Reading a Loop-Rich Surface, One Edit at a Time

The surface our binder covers is mostly loops, with a short piece of strand at its edge. It offers small polar residues, exposed backbone and a few greasy side chains. It belongs to a DUF2190 family protein from Pseudomonadota, and the sequence shown may be one domain of it. The structures here are computed models, and so are the effects on binding; no experiment has tested either.

The target sequence: MKNYLQKGESVTIVAPHAVASGGMVVSGLLAGVAGHDAEQGTPVEAHLQGCYALAKISAQAWTVGQPIYVNATSRLVTNVPVAGAILIGVSIEAAANPSPTGAVRLNGAIPAAAAT

The binder is a minibinder of 84 residues, and it starts as: PMSEDEFIAKMKKLAEGSPKAEDVKKNAERYKADMIFLYMLMKQPGGISMQQLKDFAKSFGVSVKSMMSLKMEFAASAEADKNQ

A model of the two together, with the target as the first chain:
Amino acid sequence: MKNYLQKGESVTIVAPHAVASGGMVVSGLLAGVAGHDAEQGTPVEAHLQGCYALAKISAQAWTVGQPIYVNATSRLVTNVPVAGAILIGVSIEAAANPSPTGAVRLNGAIPAAAAT
Amino acid sequence: PMSEDEFIAKMKKLAEGSPKAEDVKKNAERYKADMIFLYMLMKQPGGISMQQLKDFAKSFGVSVKSMMSLKMEFAASAEADKNQ
């Protein structure tokens, strides 16, 4: 098959910003977890599926099953749908207020249009 | 309107009087990210909800009353710019 590129569980893209391994990569509606460190303008493997402990907005408690969003500016996850944020999955654990990370199951689906 | 840097400076000043002042100082990057998010919530149409305000008050160890005063100062700043 000449038009097959790769499995969609992860994708390789040009990093739109510098990112450390385990950090969020955000480019338009694409949001994933970096598989390795990458400088802006270099290739990065972005993981689009799986469960990850992600850096979150600290000043919010989570419960299981909440919608989880990220925006391109902070690249931190939140359970509050601010304008421009991308729905990336759901919370799988409770998290305290404050807490530095939250557990998220990435949806792996085609993301909805960003909120306005 | 109040700039992001001005807002962060005012939040840092409130946190200095807080029981969490040492933690805020030790974890400055984490708290700065929260302050930037709080600024975004202050700017959005409809503003910040009371529950969100309480959540940030708890996180910074400041009173809800102090947070309300900051919200009012933010709103006053925006109104003054409309007269320019």
């Amino acid at each position: 098959m000449k038009n097959y590129l790769q499995k969609g569980e992860s994708v390789t893209i040009v990093a739109p910003h510098a990112v450390a391994s385990g950090g969020m990569v955000v480019s338009g509606l694409l949001a994933g977890v970096a598989g390795h460190d990458a400088e802006q303008g270099t290739p990065v493997e972005a993981h689009l599926q799986g469960c990850y402990a992600l850096a979150k907005i600290s000043a919010q408690a989570w419960t299981v099953g909440q919608p989880i969003y990220v925006n391109a500016t902070s690249r931190l996850v939140t359970n509050v749908p601010v304008a421009g944020a991308i729905l990336i999955g759901v919370s799988i654990e409770a998290a305290a207020n404050p807490s530095p990370t939250g557990a998220v199951r990435l949806n792996g689906a085609i993301p909805a249009a960003a909120a306005t | 309107p109040m700039s992001e840097d001005e807002f962060i400076a005012k939040m840092k000043k409130l946190a200095e009087g807080s029981p969490k002042a040492e933690d805020v100082k030790k974890n400055a990057e984490r708290y700065k990210a929260d302050m930037i998010f709080l600024y975004m919530l202050m700017k959005q149409p409809g503003g910040i909800s009371m529950q969100q305000l309480k959540d940030f008050a708890k996180s910074f160890g400041v009173s809800v009353k102090s947070m309300m005063s900051l919200k009012m100062e933010f709103a006053a700043s925006a109104e003054a710019d409309k007269n320019q």

Two binder helices do the work. On helix 3, Arg30 and Asp34 hydrogen-bond to the target's Ser58, Phe37 packs across Ile57, Thr78, Val80 and Val82, and Met40 also rests on Val82. On helix 4, Phe56 and Ser59 pack on the target's Ala59, while the backbone of Asp55 hydrogen-bonds to Asn97. Each design below edits the best one so far, which I call the working design. Try guessing each result before I give it.

1. The first design carries Asp34→Lys/Ser59→Asp. Binder Asp34 hydrogen-bonds to the backbone of the target's Ser58 and packs on it; binder Ser59 packs on the target's Ala59. In terms of binding, Asp34→Lys/Ser59→Asp is predicted to be a step backward from the working design, so the start stays. The model gives no reliable placement for either new side chain. Reversing the charge at 34 may cost the Ser58 contact, but the pair cannot be separated.

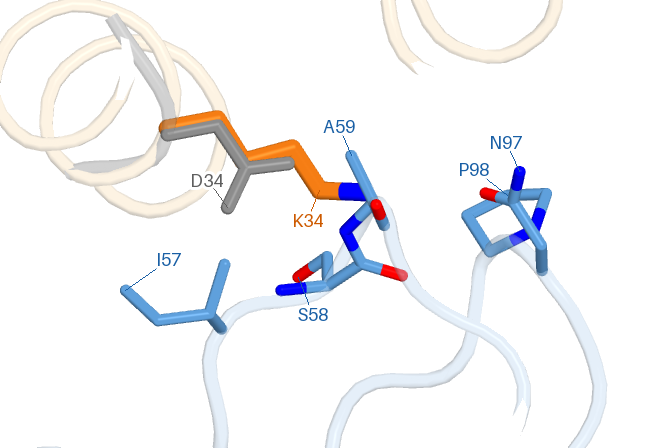
Asp34→Lys laid onto the earlier design's pose, old side chain gray, new one orange, and target residues Ile57, Ser58, Ala59, Asn97 and Pro98 blue. In every panel, a dashed line is a polar contact in that particular model; only those that persist from model to model count as bonds in the text.

2. Next comes a single edit on helix 3, Ala33→Met. The small alanine makes only marginal contact with the target's Ile57 and Leu76. Predicted effect on affinity, Ala33→Met: none expected. The working design is unchanged. Methionine does pack on Leu76, so the extra contact is real in the model, yet it seems to buy nothing; the contacts do not say why.

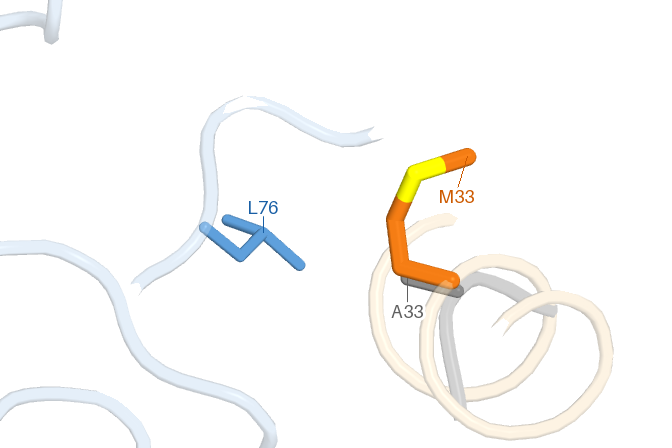
Ala33→Met beside the target's Leu76.

3. This design pairs Arg30→Tyr/Phe56→Val, one edit on each helix. Arg30 hydrogen-bonds to the target's Ser58, and Phe56 packs on its Ala59. The Arg30→Tyr/Phe56→Val variant looks, by prediction, like a worse binder than the working design, and we set it aside. Neither new residue has a trustworthy pose. Valine is smaller than phenylalanine and may cover Ala59 less well, though nothing here isolates that edit.

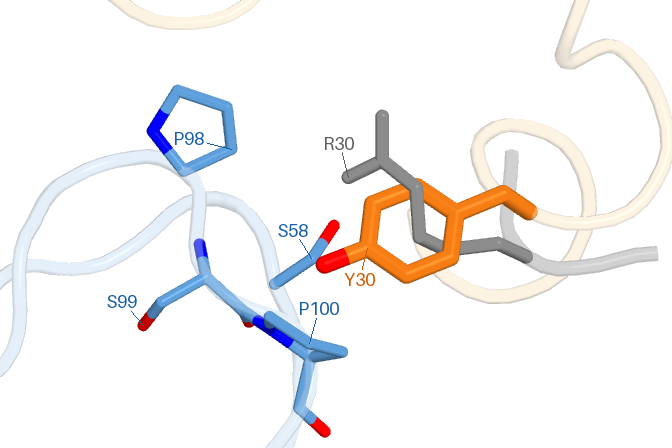
Arg30→Tyr near the target's Ser58, Pro98, Ser99 and Pro100.

4. Now the greasy part of helix 3, with Phe37→Trp/Met40→Arg. Phe37 packs on the target's Ile57, Thr78, Val80 and Val82, and Met40 packs on Val82. With Phe37→Trp/Met40→Arg, predicted binding comes out weaker than for the working design, which again stays. The new contacts cannot be read with confidence. A charged arginine probably suits the neighborhood of Val82 less well than methionine, but the tryptophan may share the blame.

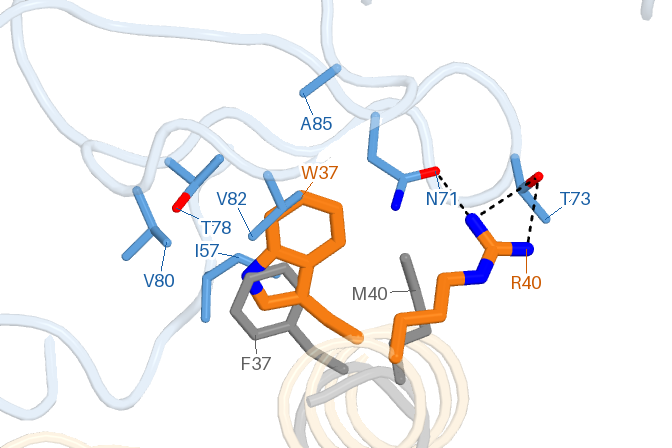
Phe37→Trp and Met40→Arg near the target's Ile57, Asn71, Thr73, Thr78, Val80, Val82 and Ala85.

5. Here the edits are Asp34→Glu/Asp55→Asn. Asp34 holds the target's Ser58 as before, and Asp55 reaches Asn97 through its own backbone. In terms of binding, Asp34→Glu/Asp55→Asn is predicted to be an improvement over the working design, and it becomes the new one. Glu34 keeps the hydrogen bond to the Ser58 backbone, adds one to Ser58 itself, and packs on Ile57, Ser58 and Leu76. Asn55 packs on Ala59, and its side chain now hydrogen-bonds to Asn97. Unedited Arg30 shifts from Ser58 to the backbone of Lys56 and Pro100, also packing on Pro100. Glutamate's extra length likely helps it reach more of the target while keeping the negative charge, though the two edits share the credit.

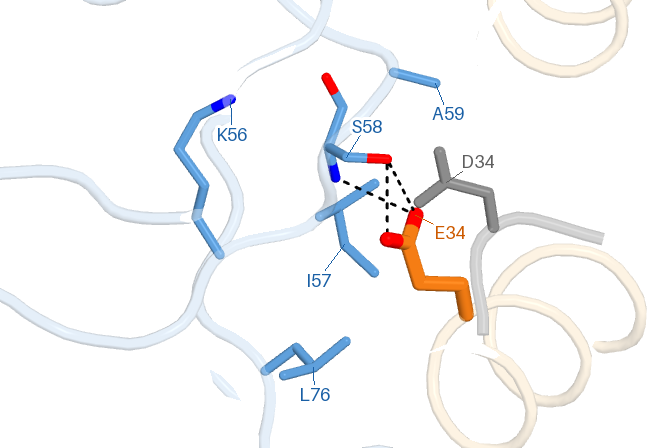
Asp34→Glu with the target's Lys56, Ile57, Ser58, Ala59 and Leu76.

6. From this new base, we try Glu34→Arg/Ile36→Phe. Glu34 has the Ser58 hydrogen bonds just described, and Ile36 packs on the target's Thr73 and Ser74. Predicted effect on affinity, Glu34→Arg/Ile36→Phe: detrimental, and by a wide margin. The working design stands. No dependable contacts emerge for either newcomer. Swapping a negative charge for a positive one at 34 is a likely contributor; the larger ring at 36 cannot be judged separately.

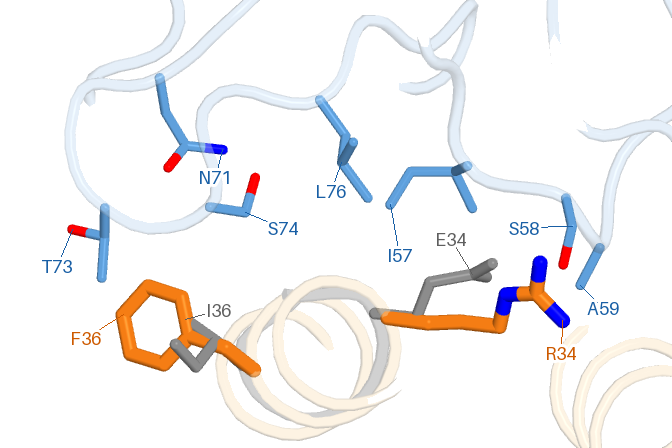
Glu34→Arg and Ile36→Phe laid onto the earlier design's pose, with the target's Ile57, Ser58, Ala59, Asn71, Thr73, Ser74 and Leu76.

7. The next design has Phe37→Val/Asn55→Thr. In the working design Phe37 packs on the target's Ile57, Thr78 and Val82, while Asn55 packs on Ala59 and hydrogen-bonds to Asn97. The Phe37→Val/Asn55→Thr variant looks like a far worse binder than the working design in the predictions, so it is not kept. The modeled positions are too uncertain to list contacts. Valine, with no aromatic ring, probably fills less of the space at 37, but threonine could matter too.

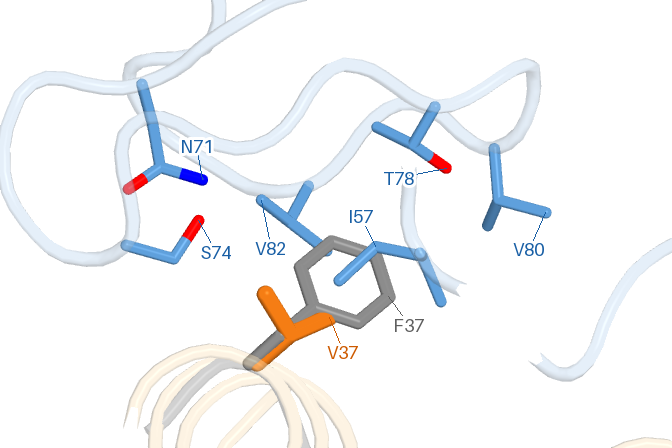
Phe37→Val laid onto the earlier design's pose, with the target's Ile57, Asn71, Ser74, Thr78, Val80 and Val82.

8. Glu34→Asp/Phe37→Ala returns position 34 to its original residue and trims position 37. At stake are Glu34's contacts with the target's Ile57, Ser58 and Leu76, and Phe37's packing on Ile57, Thr78 and Val82. With Glu34→Asp/Phe37→Ala, predicted binding comes out much weaker than for the working design, which we keep. Again the interface is not placed confidently. Alanine removes nearly all of the phenylalanine's bulk, a plausible main loss, though the shorter acid changes at the same time.

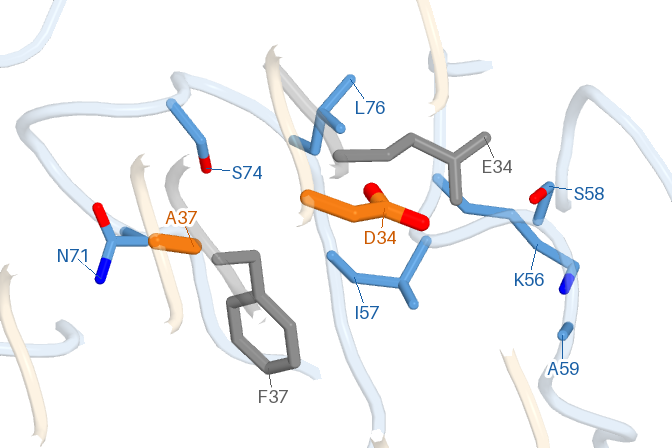
Glu34→Asp and Phe37→Ala near the target's Lys56, Ile57, Ser58, Ala59, Asn71, Ser74 and Leu76.

9. Consider Ile36→Glu/Phe56→Tyr. Ile36 packs on the target's Thr73 and Ser74; Phe56 packs on its Ile57 and Ala59. In terms of binding, Ile36→Glu/Phe56→Tyr is predicted to be a step backward from the working design, and it goes no further. Glu36 keeps only a marginal touch on Thr73, and Tyr56 holds Ala59 but loses Ile57. Binder Lys58 gains packing on Asn97, which evidently does not compensate. The lost packing fits the result, without telling us which edit costs more.

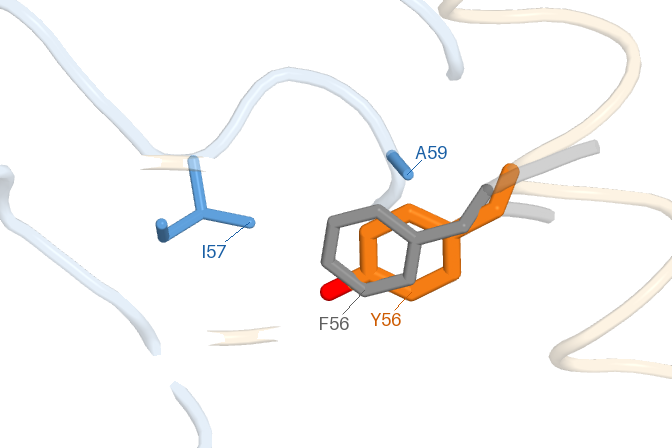
Phe56→Tyr against the target's Ile57 and Ala59.

10. Further along helix 4 we have Lys58→Met/Ser59→Lys. Lys58 hydrogen-bonds to the backbone of the target's Asn97 and packs on Pro98. Ser59 hydrogen-bonds to the target's Ser58 and packs on its Ala59. Predicted effect on affinity, Lys58→Met/Ser59→Lys: detrimental. The working design remains. Met58 finds no lasting partner, Lys59 packs only on Ser58, and binder Glu34 loses its packing on Ile57. Methionine cannot replace lysine's side-chain hydrogen bond, a likely part of the cost.

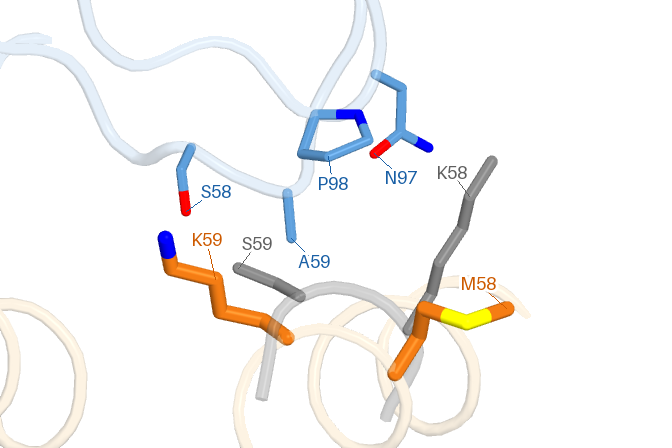
Lys58→Met and Ser59→Lys near the target's Ser58, Ala59, Asn97 and Pro98.

11. Now a clean test of position 34, Glu34→His. The glutamate packs on the target's Ile57, Ser58 and Leu76 and hydrogen-bonds to Ser58, both side chain and backbone. The Glu34→His variant looks like a worse binder than the working design, again by prediction, and is dropped. Histidine's own contacts are not resolved. It lacks glutamate's negative charge, which may be what this spot misses.

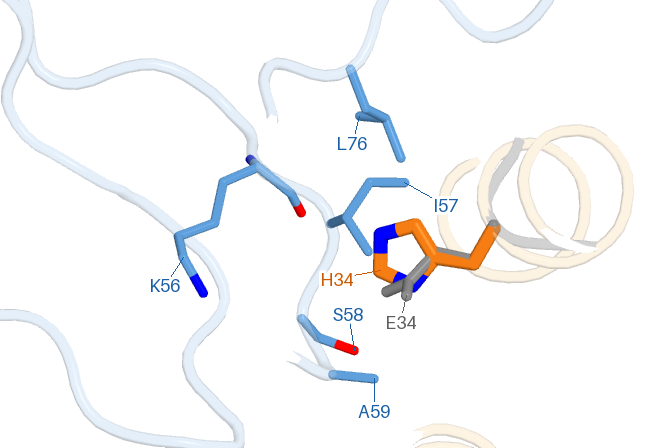
Glu34→His laid onto the earlier design's pose, with the target's Lys56, Ile57, Ser58, Ala59 and Leu76.

12. The same position is edited alone once more, Glu34→Ile. The same packing and the same Ser58 hydrogen bonds are in play. With Glu34→Ile, predicted binding comes out far weaker than for the working design, so glutamate stays. The model offers no firm pose for isoleucine. Its side chain cannot hydrogen-bond at all, which probably leaves Ser58 poorly served.

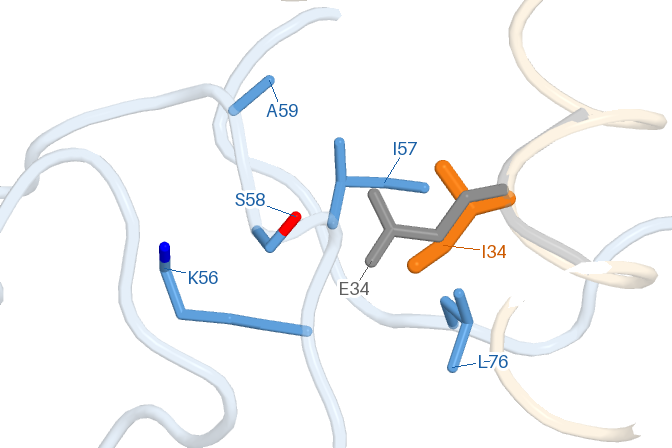
Glu34→Ile laid onto the earlier design's pose, with the target's Lys56, Ile57, Ser58, Ala59 and Leu76.

13. Ala33→Gly/Phe37→Val comes next. Ala33 now packs on the target's Leu76, and Phe37 on Ile57, Thr78 and Val82. In terms of binding, Ala33→Gly/Phe37→Val is predicted to be a step backward from the working design, which carries on. Gly33 only grazes Ile57, Ser74 and Leu76; Val37 keeps Ile57 alone. Lys58 picks up Asn97. The smaller side chains likely leave too little packing, with the shares unknown.

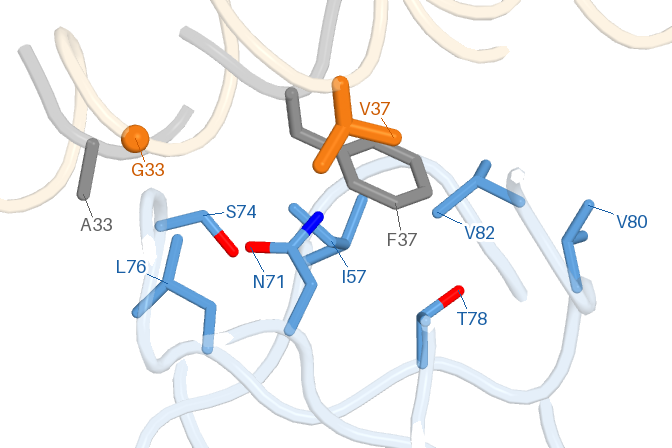
Ala33→Gly and Phe37→Val near the target's Ile57, Asn71, Ser74, Leu76, Thr78, Val80 and Val82.

14. This design combines Arg30→Tyr/Ala33→Gln. Arg30 hydrogen-bonds to the backbone of the target's Lys56 and Pro100 and packs on Pro100; Ala33 packs on Leu76. Predicted effect on affinity, Arg30→Tyr/Ala33→Gln: beneficial, and strongly so. It becomes the working design. Tyr30 packs on Ala55, Leu76 and Pro100 and hydrogen-bonds to the backbone of Lys56 and Ser58. Gln33 packs on Leu76 and hydrogen-bonds to the Ser74 backbone through its side chain, and to Ser74 through its own backbone. Phe37 gains packing on Ser74. Both newcomers combine packing with polar groups, which probably suits this mixed surface; their shares are not separable.

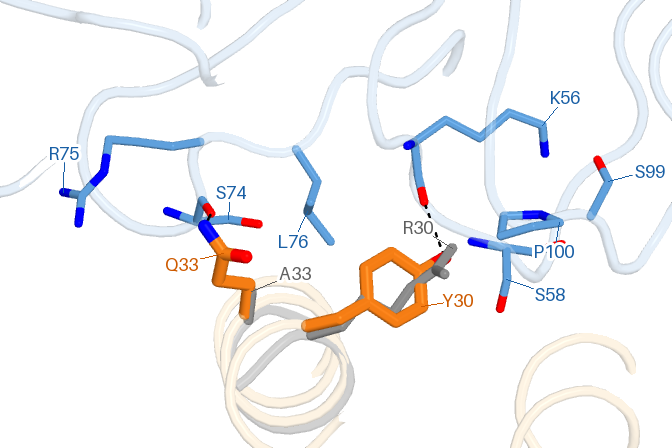
Arg30→Tyr and Ala33→Gln with the target's Lys56, Ser58, Ser74, Arg75, Leu76, Ser99 and Pro100.

15. A single edit follows, Phe37→Tyr. Phe37 now packs on the target's Ile57, Ser74, Thr78, Val80 and Val82. The Phe37→Tyr variant looks like a better binder than the working design, as predicted, and takes its place. Tyr37 still packs on Ile57, Thr78 and Val82, and adds hydrogen bonds to Thr78 and to the Val80 backbone. Nearby, binder Gln44 packs on Val82 and hydrogen-bonds to the Ala83 backbone. Tyrosine keeps the aromatic ring and adds a hydroxyl, a likely source of the gain.

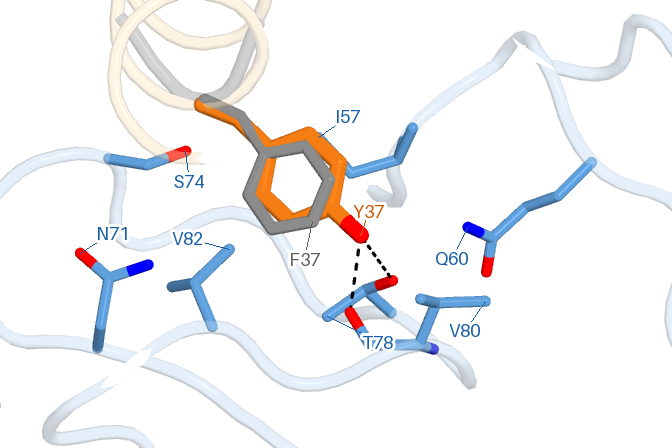
Phe37→Tyr with the target's Ile57, Gln60, Asn71, Ser74, Thr78, Val80 and Val82.

16. The last design is Gln33→Phe/Tyr37→Leu. Gln33 packs on the target's Ser74 and Leu76 and makes the Ser74 hydrogen bonds; Tyr37 has the packing and hydrogen bonds just gained. With Gln33→Phe/Tyr37→Leu, predicted binding comes out far weaker than for the working design. No settled contacts can be assigned. Both edits remove side-chain hydrogen bonding, a plausible joint cause.

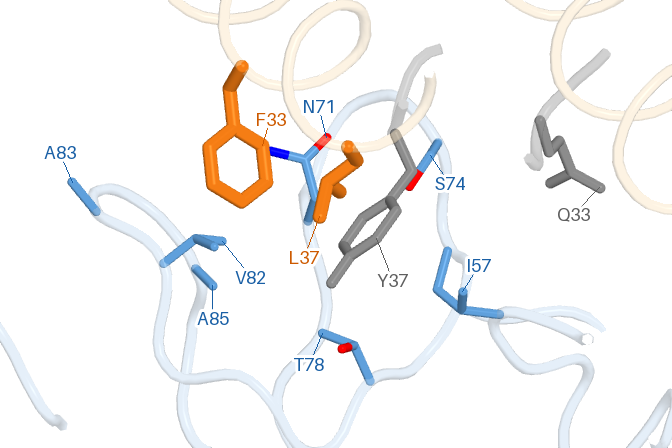
Gln33→Phe and Tyr37→Leu near the target's Ile57, Asn71, Ser74, Thr78, Val82, Ala83 and Ala85.

So the overall best is the design from the fifteenth step. It differs from the start by Arg30→Tyr, Ala33→Gln, Asp34→Glu, Phe37→Tyr and Asp55→Asn, and is predicted to bind far better. Its sequence: PMSEDEFIAKMKKLAEGSPKAEDVKKNAEYYKQEMIYLYMLMKQPGGISMQQLKNFAKSFGVSVKSMMSLKMEFAASAEADKNQ

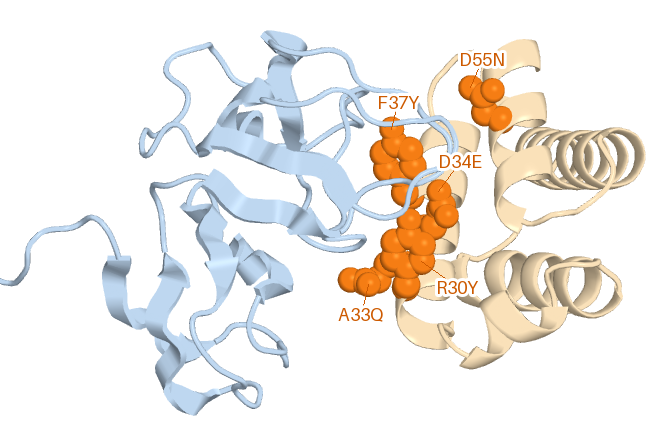
The whole final complex, target pale blue and binder pale orange, with the side chains that differ from the start as orange spheres.

What does this target want from a binder? The predictions favor a helix 3 that packs and hydrogen-bonds at once. Position 34 is the clearest case: glutamate serves the target's Ser58, and histidine and isoleucine each fare worse alone. Positive charge there also loses, though only in paired edits. At 37, an aromatic ring with a hydroxyl is favored over plain phenylalanine; valine, alanine, leucine and tryptophan all sit in losing designs, each with a companion edit.

Tyrosine at 30 and glutamine at 33 are favored as a pair, reaching the backbone of Lys56, Ser58 and Ser74. Tyrosine 30 also appears in a losing design, beside valine 56, so its partners may matter. Extra grease at 33 is not enough: methionine alone changes nothing.

Elsewhere the advice is softer, because the edits came in pairs. The predictions lean toward keeping isoleucine at 36 for Thr73 and Ser74, methionine at 40 for Val82, and phenylalanine at 56 for Ile57 and Ala59. On helix 4 they lean toward asparagine at 55 and lysine at 58, both near Asn97, and a small serine at 59. What to avoid, on this evidence, is trading away side chains that already pack and hydrogen-bond for ones that can do only one of the two, or neither.